Engineer: The target is a DUF2283 domain-containing protein from Actinomycetota.

Target sequence: MTIADITFDRVSYDADGDVLYLHVGDPTRAVDFDETPEGHGVRLDAEGHVVGLTLVSPKRLLERDGELRVTLPVPSDVPAEHLAPALV

Starting nanobody, numbered sequentially along its chain: QVQLVESGGGLVQAGGSLRLSCAASRSNIVIILFGWYRQAPGKQRELVADINSDDKEYYADSVKGRFTIARDNAKNTAYLQMNSLKPEDTAVYYCNAFIRDGRPRNLWGQGTQVTVSS

Computed backbone of the complex, before any changes:
Amino acid sequence: MTIADITFDRVSYDADGDVLYLHVGDPTRAVDFDETPEGHGVRLDAEGHVVGLTLVSPKRLLERDGELRVTLPVPSDVPAEHLAPALV
Amino acid sequence: QVQLVESGGGLVQAGGSLRLSCAASRSNIVIILFGWYRQAPGKQRELVADINSDDKEYYADSVKGRFTIARDNAKNTAYLQMNSLKPEDTAVYYCNAFIRDGRPRNLWGQGTQVTVSS
């Protein structure tokens, strides 16, 4: 799954909590965790590159807006058809 | 205000065990993700283990098979069971929690020292 030109190769969805977990390669490369303006979680490596993304309430947001905005660090709009297949 | 309080650190001989705890100061929140990080003197901080809201766990290769992360959602507490400790595990261990308390928020604990003597 690619978001903002970042390809996440590990995807996991918690349907009960409506949380989508995304990682680039080895999650243990992370040295920091931060939050986006939209209220999503990001994992950062030592150079400040995004290596993980935790999307909060993606199903609810897609139902409301038809897309999901996340800032990495430039705002990116993710269409529902790109995310919906992972939300099962 | 929600705070994370780590406990369980200390001095232990190589081959020994310790159990770290990280408790959120309120009980009416949802913890999305707990993570344990560590930082040795003069080194970059690293992710040691984490556990997400559906109990999926990730471990650094350096601790796989020796450390176990767990969470108790009723107490909003995470644990790190550290077995077969080595001198290279010596570091300050930090708890990180990404929580839902009305809005999502990211929290860090103040750290607990673990020292493993040879």

All structures and binding outcomes here are computed, not measured.

What happens in the first trial, with F98->T + R105->H in the binder's CDR3?

Analyst: Predicted affinity falls sharply. Binder F98 originally lies against target F33, H40, G41, T54 and V56, while binder R105 only grazes target E35. The variant cannot be placed reliably, and either replacement could be responsible.

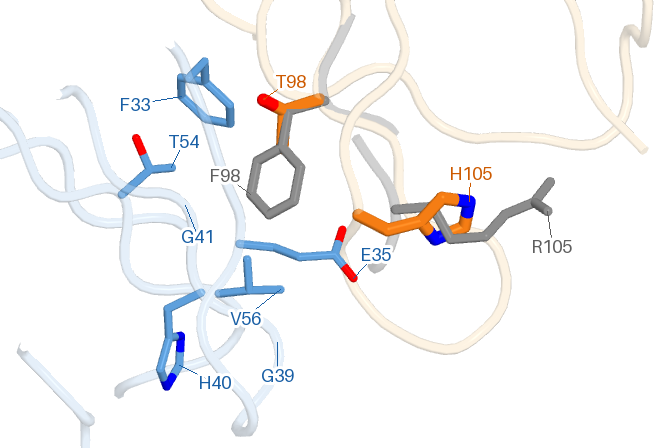
F98->T + R105->H overlaid on the earlier pose near target F33, E35 and V56, with old side chains gray, new ones orange and target residues blue. Each close-up shows one of several predicted models, with close polar atoms joined by dashes; only those that persist from model to model count as bonds in the text.

Engineer: What about F98->V alone?

Analyst: It is a much poorer predicted binder, with no dependable pose. Valine is hydrophobic too, but probably too small to cover the patch under the phenylalanine ring.

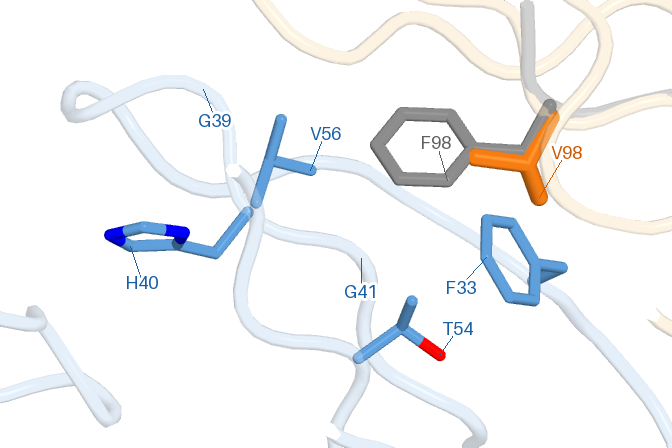
F98->V overlaid on the earlier pose near target F33, H40, T54 and V56.

Engineer: And S53->F in CDR2 with N106->Y in CDR3?

Analyst: The pair is predicted to diminish binding greatly. Binder S53 hydrogen-bonds to target D14 and Y21, and binder N106 to the backbone of target F33. Bulky rings may disrupt these bonds, but the new pose is too uncertain to tell.

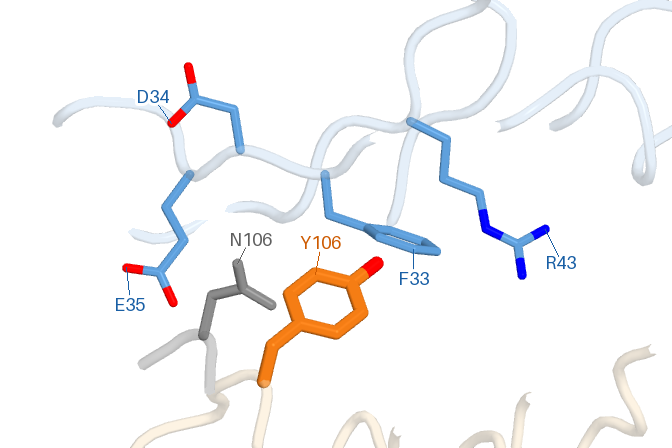
N106->Y beside target F33, D34, E35 and R43.

Engineer: How does R105->I fare?

Analyst: Predicted affinity falls steeply, and no trustworthy pose emerges. The arginine's faint contact with target E35 does not explain so large a loss.

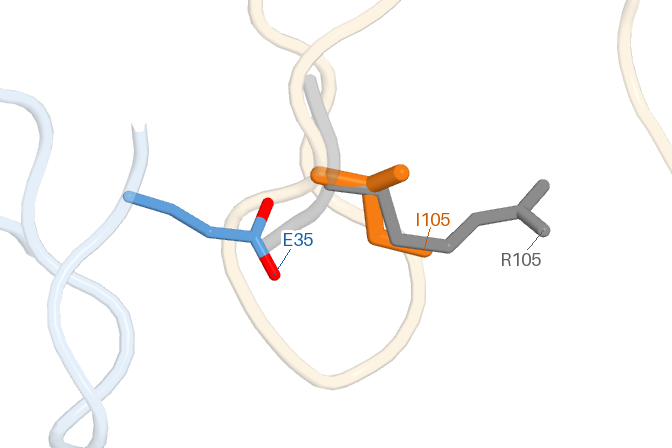
R105->I overlaid on the earlier pose near target E35.

Engineer: What does F98->W + R100->G do in CDR3?

Analyst: It makes a far poorer predicted binder, with no clear placement. Tryptophan may fit the phenylalanine's site badly, while glycine removes the arginine's hydrogen bond to the backbone of target G17 and could loosen the loop. Their effects cannot be separated.

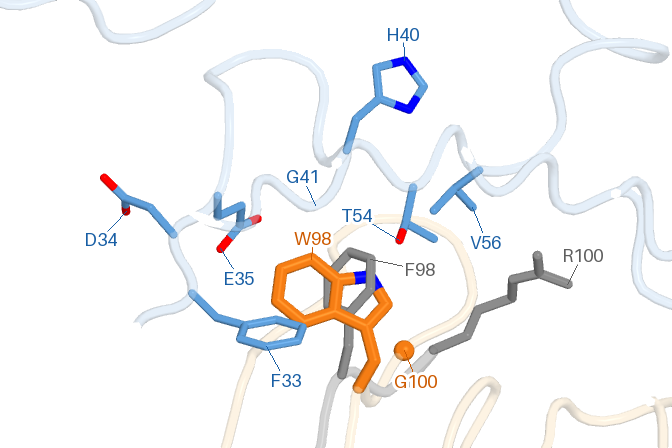
F98->W + R100->G with target F33, H40, T54 and V56.

Engineer: What about K56->F in CDR2?

Analyst: Predicted affinity rises, and this becomes the incumbent. The lysine's hydrogen bond to target S12 gives way to glancing contacts with target R10 and S12. Removing a positive charge near that arginine may help, though the contacts alone explain little.

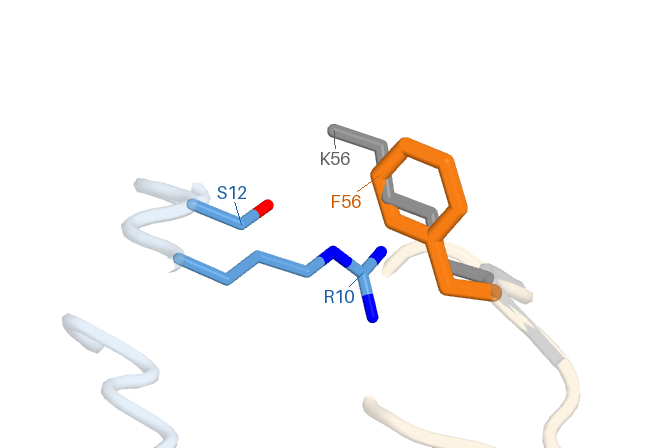
K56->F beside target R10 and S12.

Engineer: And adding D54->E + E57->I in the same loop?

Analyst: This is predicted to boost binding greatly, so both carry forward. Binder D54 only brushes target S12, Y13 and D14, whereas the longer glutamate rests against D14 despite their like charges. Binder position 57 has no steady contact before or after. Elsewhere, binder R100 gains a hydrogen bond to target S57, but the source of so large a gain is unclear.

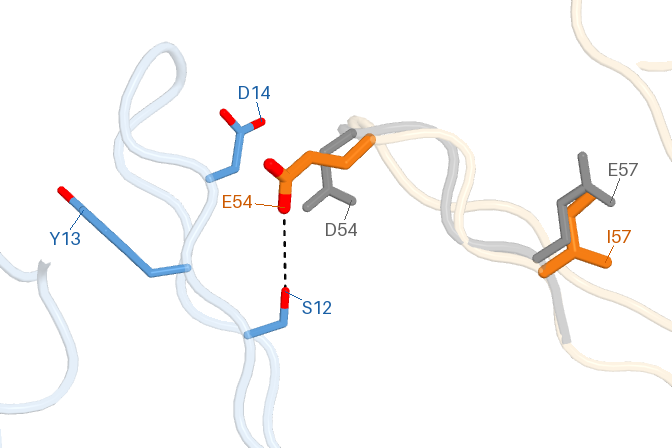
D54->E + E57->I with target S12, Y13 and D14.

Engineer: What comes of E54->Y + Y59->S + N96->F + R100->S, across CDR2 and CDR3?

Analyst: Predicted affinity falls a long way. In the incumbent, binder E54 meets target D14, binder Y59 skims target T28, binder N96 lies against target F33, and binder R100 hydrogen-bonds to target G17 and S57. Crowding or lost bonds could matter, but there is no reliable new pose to show it.

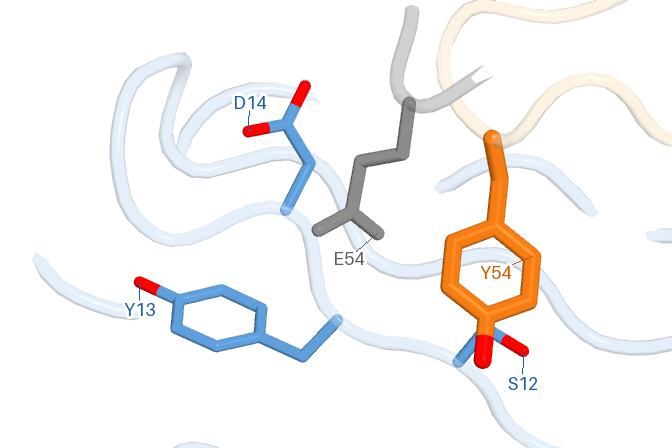
E54->Y beside target S12, Y13 and D14.

Engineer: How about Y59->F + N106->M?

Analyst: That is a much poorer predicted binder. Binder position 59 loses its light touch on target T28. Methionine still meets target F33, but lacks the asparagine's hydrogen bond to that residue's backbone, and its own backbone no longer bonds to target E35. Binder framework residues Y37 and Q44 also lose their packing against target V31. New CDR2 contacts apparently do not compensate.

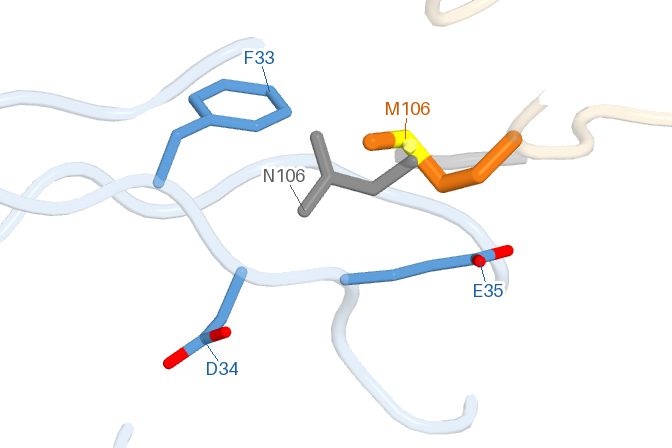
N106->M beside target F33, D34 and E35.

Engineer: What happens with F34->T + N52->E + E54->N + R100->V, spanning all three CDRs?

Analyst: Predicted affinity rises, and all four enter the incumbent. Binder E52 keeps the asparagine's contact with target Y21, adding a hydrogen bond to target H23 and a salt bridge to target R43. Binder N54 removes the like charge beside target D14, lies against it and target Y21, and hydrogen-bonds to target S12.

Binder V100 gives up the arginine's hydrogen bonds and merely grazes target V56, while binder position 34 makes no steady contact either way. Better charge matching in CDR2 is a plausible cause, though no replacement is isolated.

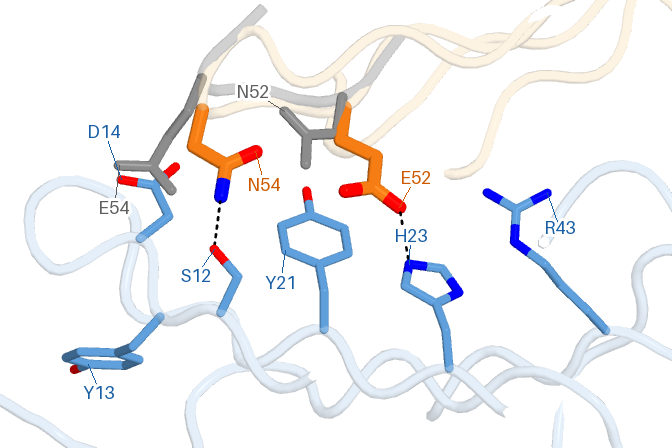
N52->E + E54->N with target S12, D14, Y21, H23 and R43.

Engineer: And S53->F + N54->Y?

Analyst: Predicted affinity is about level, so the incumbent stays. Phenylalanine trades the serine's hydrogen bonds for packing against target S12, Y13, D14 and Y21, while tyrosine loses the asparagine's contacts. Binder F98 also reaches target E35. Added packing may offset the lost bonds.

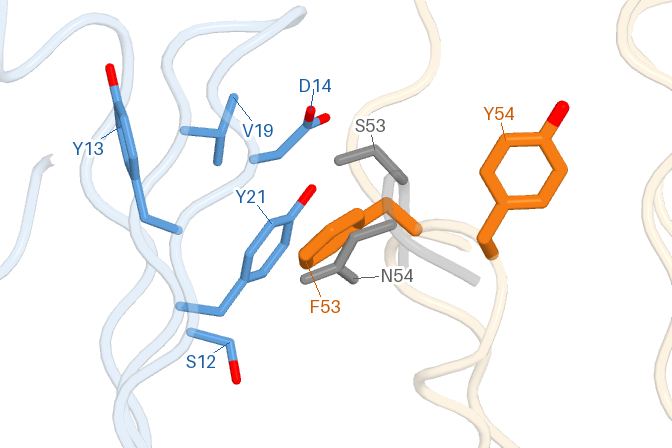
S53->F + N54->Y near target S12, Y13, D14 and Y21.

Engineer: What does N54->G do alone?

Analyst: Predicted binding hardly changes, and the replacement is not kept. Glycine loses the hydrogen bond to target S12 and only brushes target D14, while binder F56 gains contact with target Y21. The asparagine side chain therefore seems dispensable.

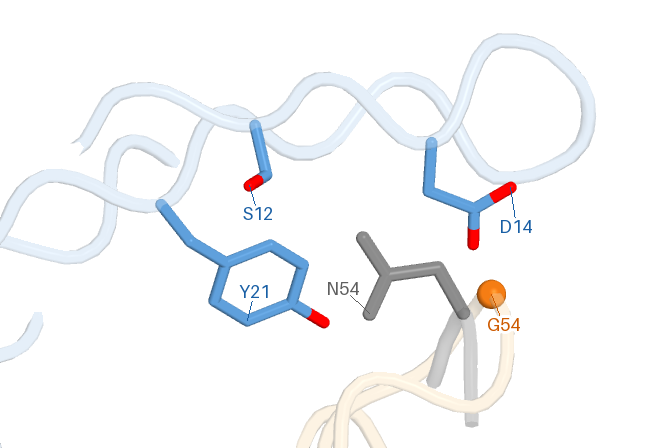
N54->G near target S12, D14 and Y21.

Engineer: How does R105->Y compare?

Analyst: It is an equally good predicted binder, more or less, and the incumbent stands. Both side chains just skim target E35. Positive charge appears unnecessary here, but the contacts do not reveal why tyrosine is tolerated when isoleucine, in the starting design, is not.

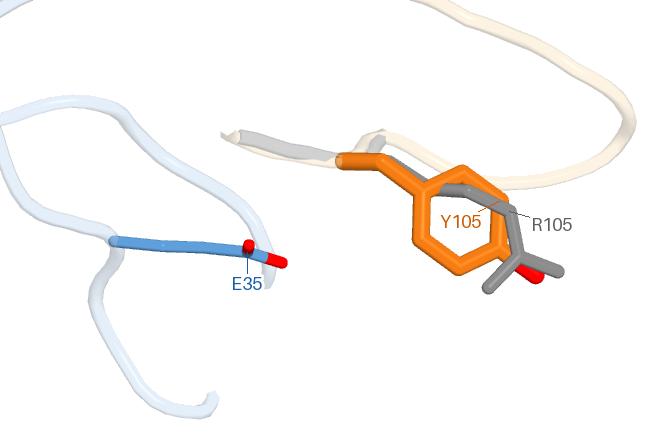
R105->Y beside target E35.

Engineer: What about V100->I + N106->R?

Analyst: Together they are predicted to diminish binding severely. Isoleucine sits more fully against target V56 than valine does. Arginine preserves the packing and hydrogen bond with target F33, but the binder's backbone bond to target E35 disappears. That loss may matter, although neither replacement is tested alone.

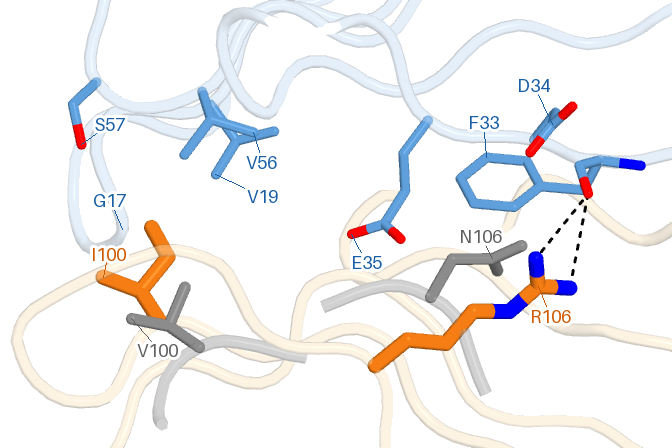
V100->I + N106->R with target F33, E35 and V56.

Engineer: And P104->I, also in CDR3?

Analyst: Predicted affinity falls. Isoleucine contacts target G39 and V56 as proline does, yet binder N106 loses its backbone hydrogen bond to target E35. Proline's rigid ring probably holds the loop in a shape that supports this bond.

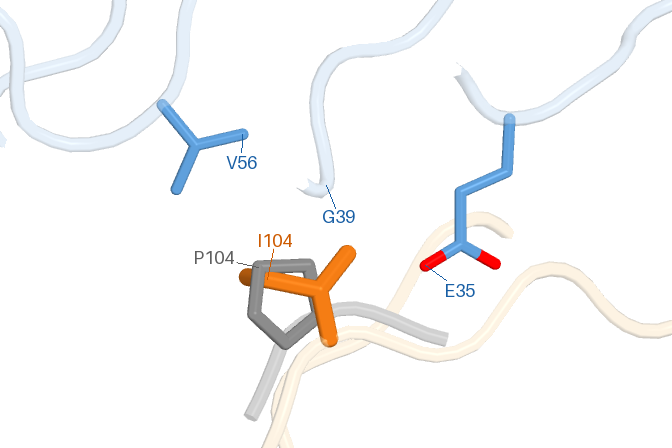
P104->I near target E35, G39 and V56.

Engineer: What does N54->Y + Y59->R + F98->R + R105->G give?

Analyst: A far poorer predicted binder. The new residues at binder positions 54, 59 and 105 make no steady contact, and arginine at 98 retains only target F33 from the phenylalanine's broad patch. The pose shifts, with binder I32 losing its packing against target Y21 and V56, while binder L33 and E52 settle against target R43. A charged group likely suits the F98 site poorly, but the other replacements may contribute.

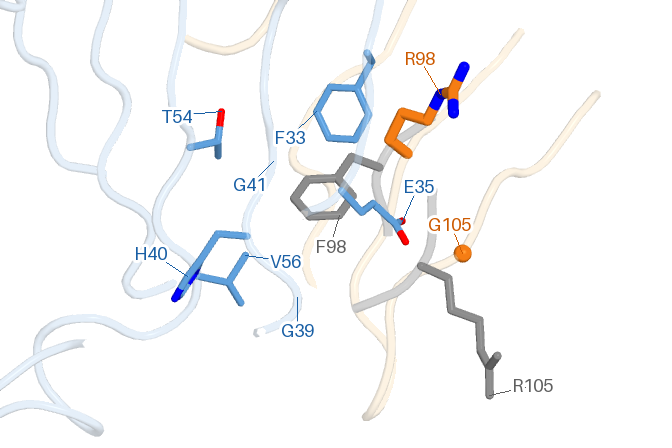
F98->R + R105->G with target F33, E35, H40 and V56.

Engineer: Which design is best overall?

Analyst: The incumbent from the tenth trial, carrying F34->T + N52->E + D54->N + K56->F + E57->I + R100->V relative to the start. It is a far better predicted binder than the starting design, with a confidently modelled interface.

Final sequence: QVQLVESGGGLVQAGGSLRLSCAASRSNIVIILTGWYRQAPGKQRELVADIESNDFIYYADSVKGRFTIARDNAKNTAYLQMNSLKPEDTAVYYCNAFIVDGRPRNLWGQGTQVTVSS

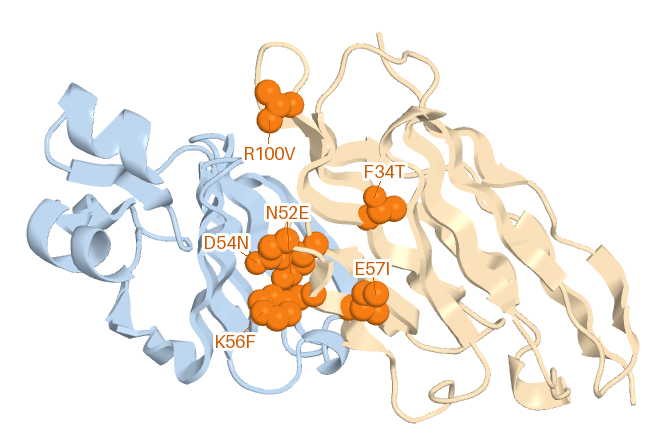
The final complex, with the target pale blue, the binder pale orange and side chains that differ from the start as orange spheres.

Engineer: What does this target want from a binder?

Analyst: In CDR3, the predictions favor phenylalanine at 98, covering the target patch around F33 and V56, proline at 104, and asparagine at 106, bonding to target F33 and E35. The evidence for that asparagine comes only from paired replacements.

In CDR2, they favor acidic residues at 50 and 52 facing target R43, though neither is tested alone, and phenylalanine over lysine at 56. Binder S53 supplies hydrogen bonds to target D14 and Y21, while binder position 54 accepts asparagine or glycine.

Unvaried binder residues also carry the modelled interface. Hydrophobic I32 meets target V19, Y21 and V56, binder L33 and W108 meet target F33, and framework Y37, R45 and L47 hold the target stretch from T28 to D32.

The predictions argue against shrinking binder F98, putting isoleucine at 104 or 105, or trading the hydrogen bonds of binder N106 for bulk.